# Mutating a minibinder against FliJ

The target is the flagellar protein FliJ from Bacillales.

Target sequence: MQYQFRFEKILTIKEIEKDEALNVYNQAVKRFEKAAEKLYELLKKKEDLEVYQSSRLVNGIPVQEIRHHQHFIHNLEKTIEHYQQIVMNARNHMNFQQEKLKEKNIEVKKFEIMKEKGLTNYAESVKQLEGKQMDDISIQHFMNRGN

Starting binder sequence: MSSGLLSQLEGMSEKEARRFLQAQIRRARRTAKSEEEFFRRAEKLINIFAAFAVVRRRRRRRRRRRR

In silico complex, binder last:
Amino acid sequence: MQYQFRFEKILTIKEIEKDEALNVYNQAVKRFEKAAEKLYELLKKKEDLEVYQSSRLVNGIPVQEIRHHQHFIHNLEKTIEHYQQIVMNARNHMNFQQEKLKEKNIEVKKFEIMKEKGLTNYAESVKQLEGKQMDDISIQHFMNRGN
Amino acid sequence: MSSGLLSQLEGMSEKEARRFLQAQIRRARRTAKSEEEFFRRAEKLINIFAAFAVVRRRRRRRRRRRR
């Protein structure tokens, strides 16, 4: 109760701003992960289809089947390119929000360090005052004993 | 688009996958005809690797939580 940090209200405000930035960052991470998962699914689907087509070609297949598979893979490639862009945008947004969060953490850290140092100085001042009080008592006893 | 990229990554440790990505980026730098093509190819590679990492992390998380 005896130590009061001079900038306590400011520290509280900075902590709130950091928590808000953290929440925005977490939402950006979830958006990125969802998009990335979809991109992976699409890429895997394309790989599986290419393996399947290769195995079918060994056995000789009708020209219409080859054309159908090529058309399907082409459309899949267009969807993959679309999600490549979505993932890139989500990653850039997430990185931007991460930098904003880092800025807020630095602000909070500055005030936390100031508060910690102030508490250490206060505790040392109290310890020195207690030692001086004991020294005064000892001097008083010494003077009384000389009587 | 290089076929089998995800299959190759599935067999790799995280250290191996990072080295593989770095090698693919270096290859893109050597073979790209312009800086624009290099950055475009590098961005796509990074996205693919990021997508793989997200899925791998989620699979580990599901296994640790037990079903």
């Amino acid at each position: 109760m005896q130590y009061q940090f001079r900038f306590e209200k400011i520290l509280t405000i900075k902590e709130i701003e950091k928590d808000e930035a953290l929440n925005v960052y977490n939402q950006a991470v979830k958006r990125f992960e969802k998009a990335a998962e979809k991109l992976y699914e699409l890429l895997k689907k394309k790989e599986d289809l290419e393996v399947y087509q290769s195995s079918r070609l060994v056995n000789g297949i009708p020209v219409q089947e080859i054309r159908h598979h090529q058309h399907f893979i082409h459309n899949l490639e267009k969807t993959i390119e679309h999600y490549q862009q979505i993932v890139m945008n989500a990653r850039n947004h997430m990185n931007f929000q991460q930098e904003k969060l880092k800025e807020k953490n630095i602000e909070v850290k500055k005030f936390e360090i100031m508060k910690e140092k102030g508490l250490t100085n206060y505790a040392e001042s109290v310890k020195q005052l207690e030692g001086k009080q004991m020294d005064d008592i000892s001097i008083q006893h010494f003077m009384n004993r000389g009587n | 688009m290089s076929s089998g990229l995800l299959s190759q990554l599935e067999g790799m440790s995280e250290k191996e996958a990072r080295r593989f990505l770095q090698a693919q980026i270096r290859r893109a730098r050597r073979t790209a005809k312009s800086e624009e093509e290099f950055f475009r190819r590098a961005e796509k590679l990074i996205n693919i690797f990021a997508a793989f990492a997200v899925v791998r992390r989620r699979r580990r998380r599901r296994r640790r939580r037990r079903r």

All structures and binding outcomes here are computed predictions, not experimental measurements.

## Step 1: F52W

Binder F52, on helix 3, only grazes target Y40. Changing it to tryptophan is predicted to improve binding. W52 also just brushes Y40, and binder E10 loses its hydrogen bond to that tyrosine, so the contacts do not explain the gain. This variant becomes the template, the best design so far, on which later mutations are made and judged.

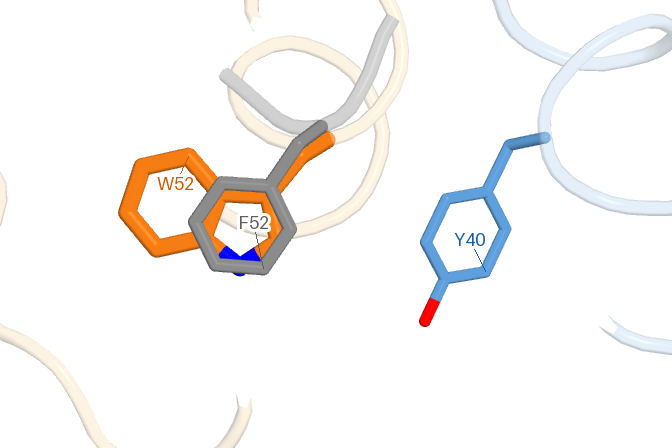
F52W beside target Y40, with the old side chain gray, the new one orange and target residues blue. Each close-up shows one of several predicted models, with close polar atoms joined by dashes; a bond that most other predictions lack is treated as absent in the text.

## Step 2: E43L and R59W

On helix 3, binder E43 rests against target M88, and binder R59 hydrogen-bonds to target Y40. The double mutation is predicted to be deleterious, so the template stays. The leucine keeps the M88 contact, but W59 finds no stable partner, and binder N47 loses its hydrogen bond to target R91. The missing polar contacts may account for the cost.

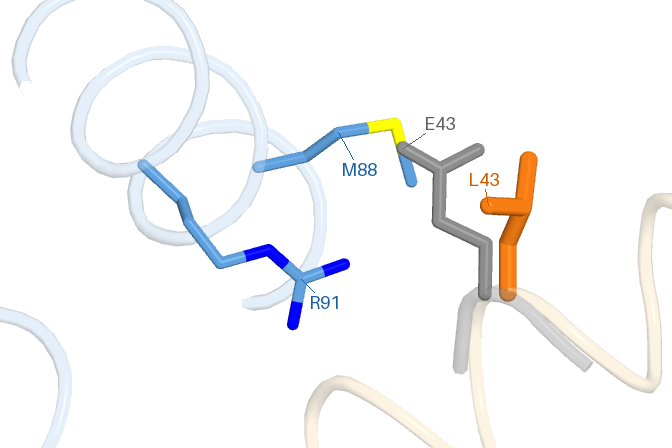
E43L with target M88 and R91.

## Step 3: A51M and R58K

Binder A51 lies against target A36 and Y40, while binder R58 forms a salt bridge with target E37. These mutations are predicted to impair binding severely. M51 additionally reaches target L39, and K58 pairs with both E33 and E37. However, binder K44, N47 and I48 lose contacts with target Q84, R91 and L43, respectively. The longer methionine may wedge the helices apart.

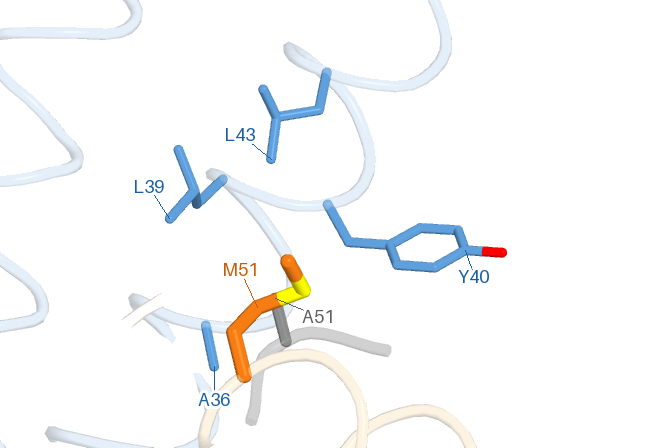
A51M with target A36, L39, Y40 and L43.

## Step 4: I48M and A51F

Binder I48 contacts target L43, one helical turn from where A51 meets target A36 and Y40. The pair is predicted to be strongly deleterious. No reliable binding arrangement emerges, so new contacts cannot be read. As in step 3, crowding at position 51 is plausible, although I48M may contribute.

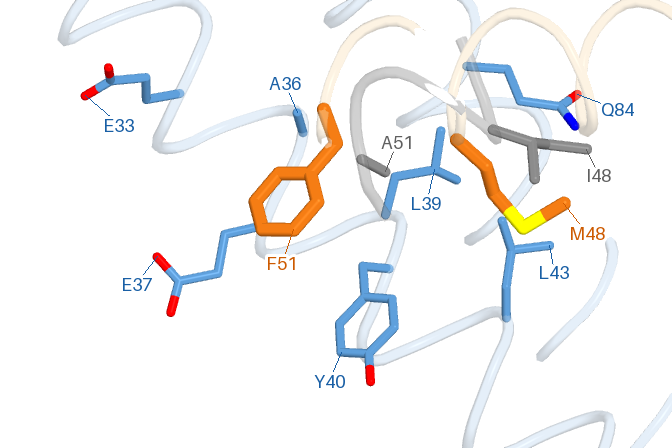
A51F and I48M amid target A36, L39, Y40 and L43.

## Step 5: G4A and E10R

Both binder residues sit in loops: G4 makes a backbone hydrogen bond to target E47, and E10 lightly touches target K44. Predicted binding is greatly impaired. R10 forms a salt bridge with E47 but lies near the like-charged K44, and binder positions 4, 5 and 6 lose their backbone bonds to E47. Either charge repulsion or the loss of glycine's flexibility could upset this anchor.

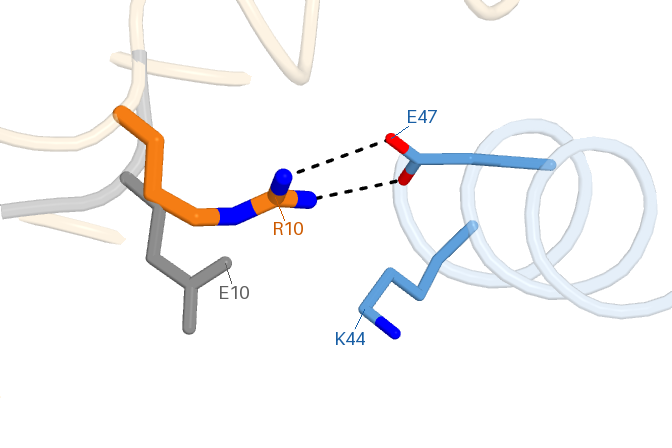
E10R with target K44 and E47.

## Step 6: L5R and E10N

Binder L5, on helix 1, bonds to target E47 through its backbone, and E10 lies at the edge of target K44. This combination is predicted to impair binding. R5 preserves the backbone bond, while N10 has no persistent contact. Steps 5 and 6 both remove a negative charge near K44, which may matter, but neither isolates it.

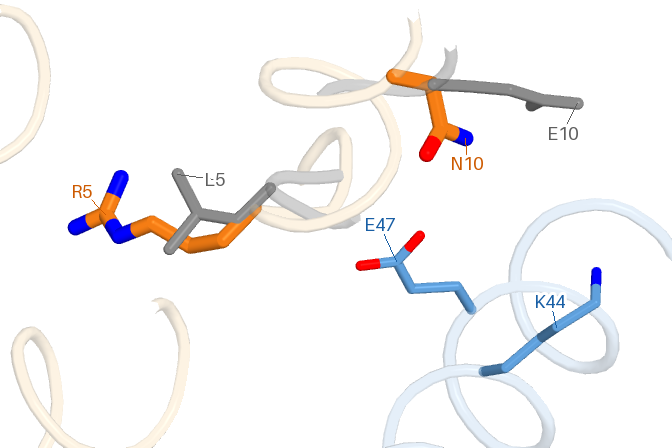
L5R and E10N with target K44 and E47.

## Step 7: N47Q

Binder N47, on helix 3, hydrogen-bonds to target Q84, including its backbone, and to R91, while resting on V87. Lengthening it by one methylene is predicted to be strongly deleterious. Q47 touches V87 and M88 but makes none of those hydrogen bonds, and binder K44 loses its salt bridge to target E81 and its contact with Q84. The longer side chain probably fits this space poorly.

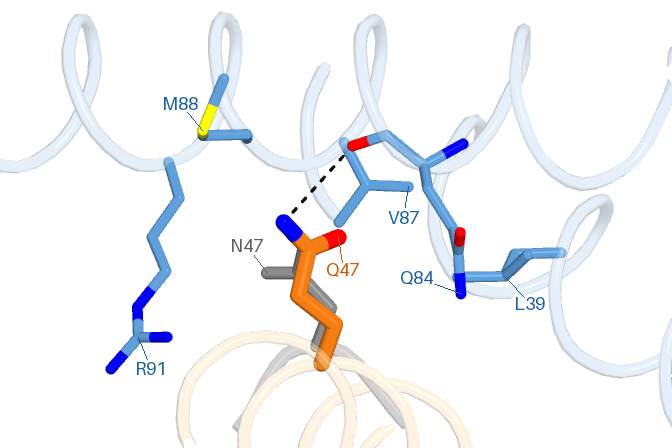
N47Q with target Q84, V87, M88 and R91.

## Step 8: L6R and V54L

Binder L6 nestles among target Y40, L43, K44 and E47, and binder V54 sits against target E33 and A36. The mutations are predicted to impair binding severely, and the binder's placement becomes uncertain. Arginine may bring an unwelcome charge beside target L43 and K44, and leucine may be too large at position 54.

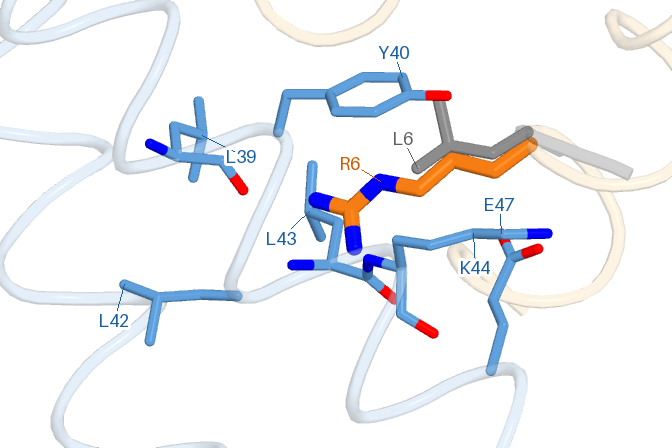
L6R, laid onto the earlier design's pose, with target Y40, L43, K44 and E47.

## Step 9: E43W and V55F

Binder E43 contacts target M88, and binder V55 contacts target E37 and Y40. The two aromatic replacements are predicted to be deleterious. W43 spreads over Q84, Q85 and M88, but F55 keeps only Y40, and binder A51 shifts from target A36 to L39. The added bulk may disturb the seating of helix 3.

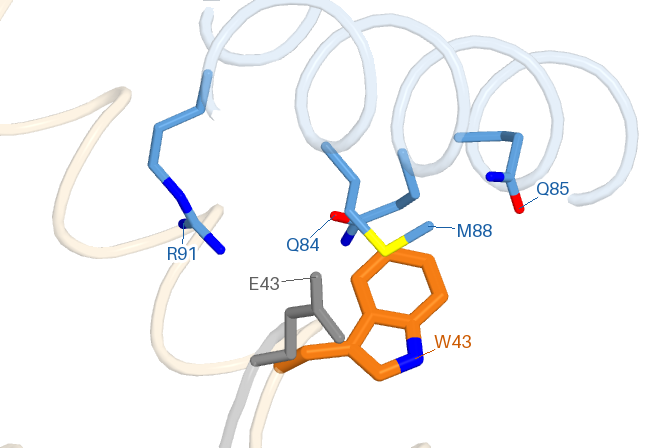
E43W with target Q84, Q85, M88 and R91.

## Step 10: W52F and V54K

Binder W52 skims target Y40, while V54 meets target E33 and A36. The predicted effect is strongly deleterious, and no dependable complex is modelled. Because W52F simply restores the original residue, this variant is the starting design plus V54K, which implicates the lysine. Despite the nearby target glutamates, it probably does not fit.

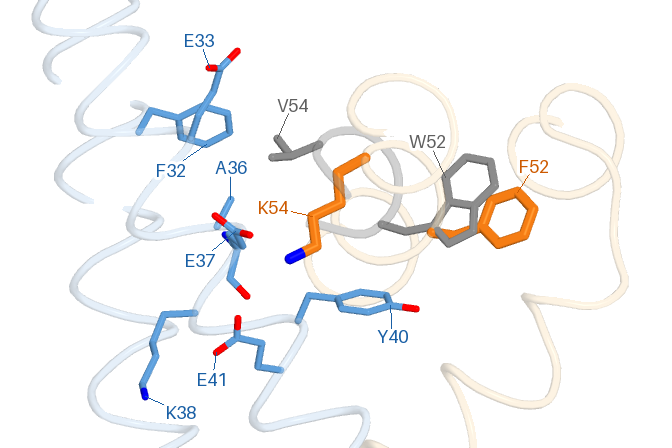
V54K and W52F, laid onto the earlier design's pose, with target E33, A36, E37 and Y40.

## Step 11: S3H and V54Y

Binder S3, in a loop, marginally touches target E47 and E50, and V54 again starts against target E33 and A36. These changes are predicted to impair binding greatly. H3 makes no lasting contact. Y54 trades A36 for E37, while binder V55 and R58 stop packing against E37. Together with steps 8 and 10, this suggests little spare room at position 54.

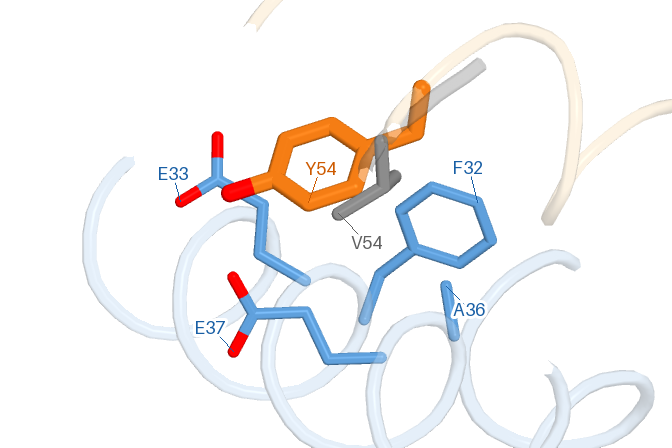
V54Y with target F32, E33, A36 and E37.

## Step 12: A50F

Binder A50, on helix 3, faces target F32. Phenylalanine here is predicted to be deleterious. F50 keeps the F32 contact and adds R91, so no lost interaction explains the result. The ring may simply be too large to sit comfortably.

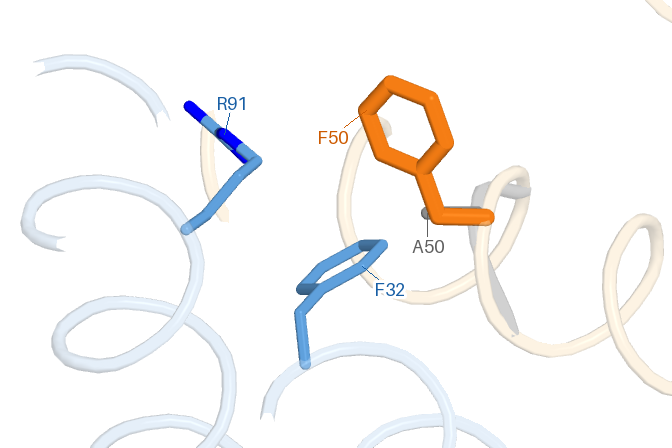
A50F with target F32 and R91.

## Step 13: N47T

Binder N47 hydrogen-bonds to target Q84 and R91 and touches V87. Threonine is predicted to be neutral, and the template is unchanged. T47 gives up the hydrogen bonds but packs against Q84, V87 and M88. Binder I46 also reaches M88, while binder K44 loses its salt bridge to target E81. Unlike glutamine, compact threonine seems to fit well enough to offset its losses.

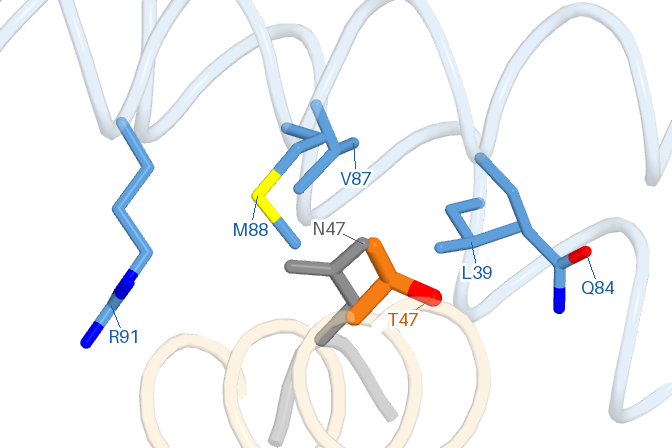
N47T with target Q84, V87, M88 and R91.

## Step 14: E43K and R56H

Binder E43 lies on target M88, whereas R56, also on helix 3, has no regular target partner. The pair is predicted to be beneficial and enters the template. K43 retains M88, and H56 remains unengaged. Binder A51 gains target L39, and binder N47 loses its bond to R91. These shifts do not clearly explain the gain, and neither mutation can be credited alone.

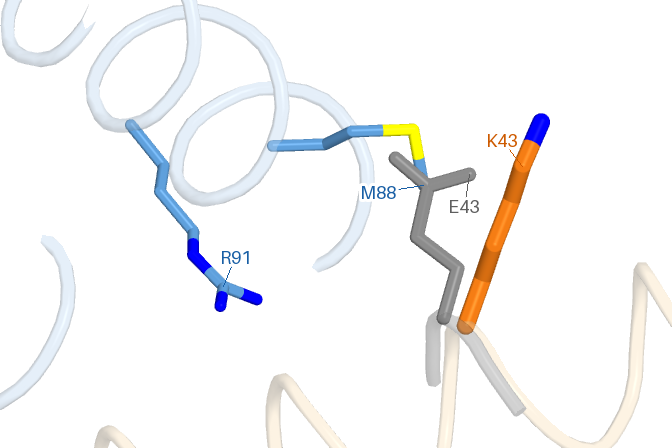
E43K with target M88 and R91.

## Step 15: R26A and N47T

Binder R26, on helix 2, makes no stable target contact, and N47 now hydrogen-bonds to target Q84 and touches V87. Together the mutations are predicted to improve binding, and both are carried forward. A26 also lacks a partner. T47 hydrogen-bonds to Q84 and packs against Q84, V87 and M88, while binder K43 gains a hydrogen bond to target Q85 and binder I46 reaches M88. Since N47T was neutral earlier, the gain may come from R26A or from threonine working with the step 14 mutations.

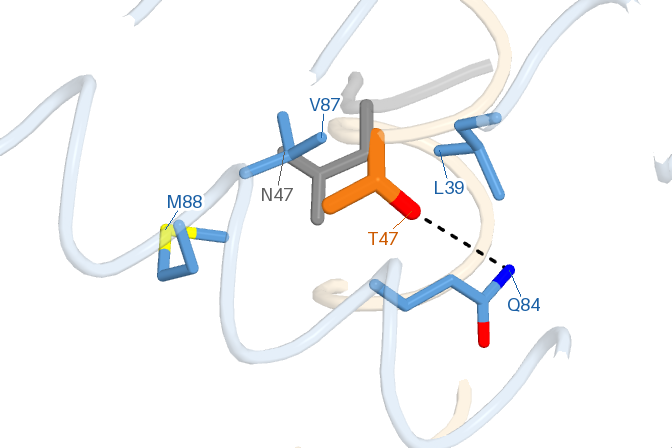
N47T with target L39, Q84, V87 and M88.

## Step 16: S7P and K43E

Binder S7, on helix 1, hydrogen-bonds to target E47 through backbone and side chain. Binder K43 bonds to target Q85 and rests on M88. This pair is predicted to be strongly deleterious, so the template stands. Proline, lacking both an amide hydrogen and a hydroxyl, only leans on E47. The glutamate keeps M88 but loses Q85, and binder T47 loses its bond to target Q84. Both sites probably suffer, although their shares cannot be separated.

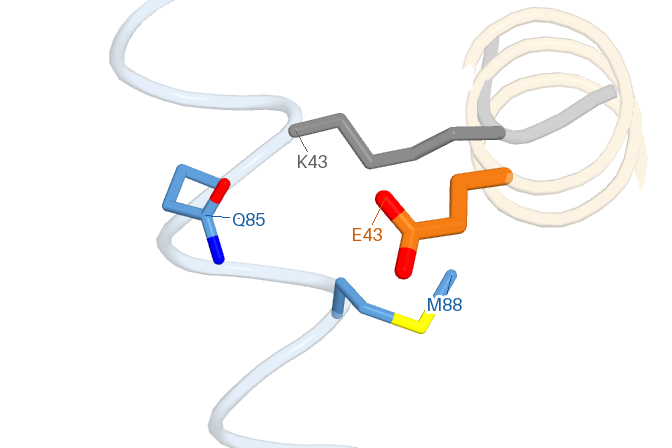
K43E with target Q85 and M88.

## The final design

The best design is that of step 15, carrying R26A, E43K, N47T, F52W and R56H. Its interface is confidently modelled, and it is predicted to bind far better than the starting design.

Final binder sequence: MSSGLLSQLEGMSEKEARRFLQAQIARARRTAKSEEEFFRRAKKLITIFAAWAVVHRRRRRRRRRRR

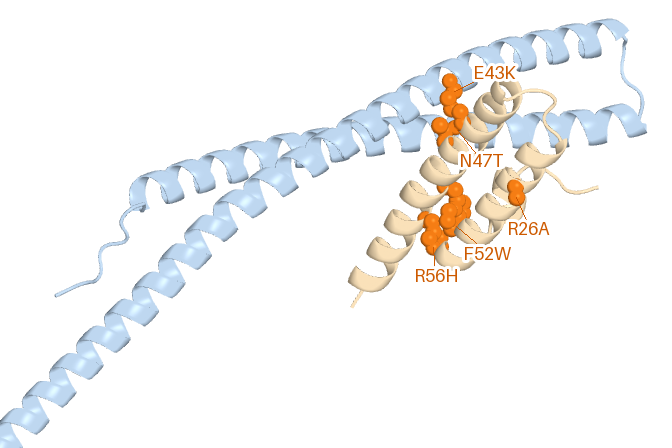
The final complex, with the target pale blue, the binder pale orange and side chains that differ from the start as orange spheres.

## What FliJ wants from a binder

The predictions favor compact side chains where helix 3 meets the target: alanine at binder positions 50 and 51, against target F32, L39 and Y40, and valine at 54 and 55, spanning target F32 to Y40. Every variant with a larger residue at these positions fares worse, although most carry a second mutation. Binder I48 covers target L43, R58 pairs with target E33 and E37, and R59 bonds to target Y40. Tryptophan is favored over phenylalanine at peripheral position 52.

Against target Q84, Q85, V87 and M88, the predictions favor a short polar residue, threonine or asparagine, at binder position 47, and the best design has lysine at 43. At the binder's N-terminus, they favor keeping L6 against target Y40 and L43, along with the hydrogen bonds from positions 5 to 7 to target E47.

The changes to avoid are glutamine at binder position 47, extra bulk along the closely packed face of helix 3, and probably proline at 7 or arginine at 6 or 10.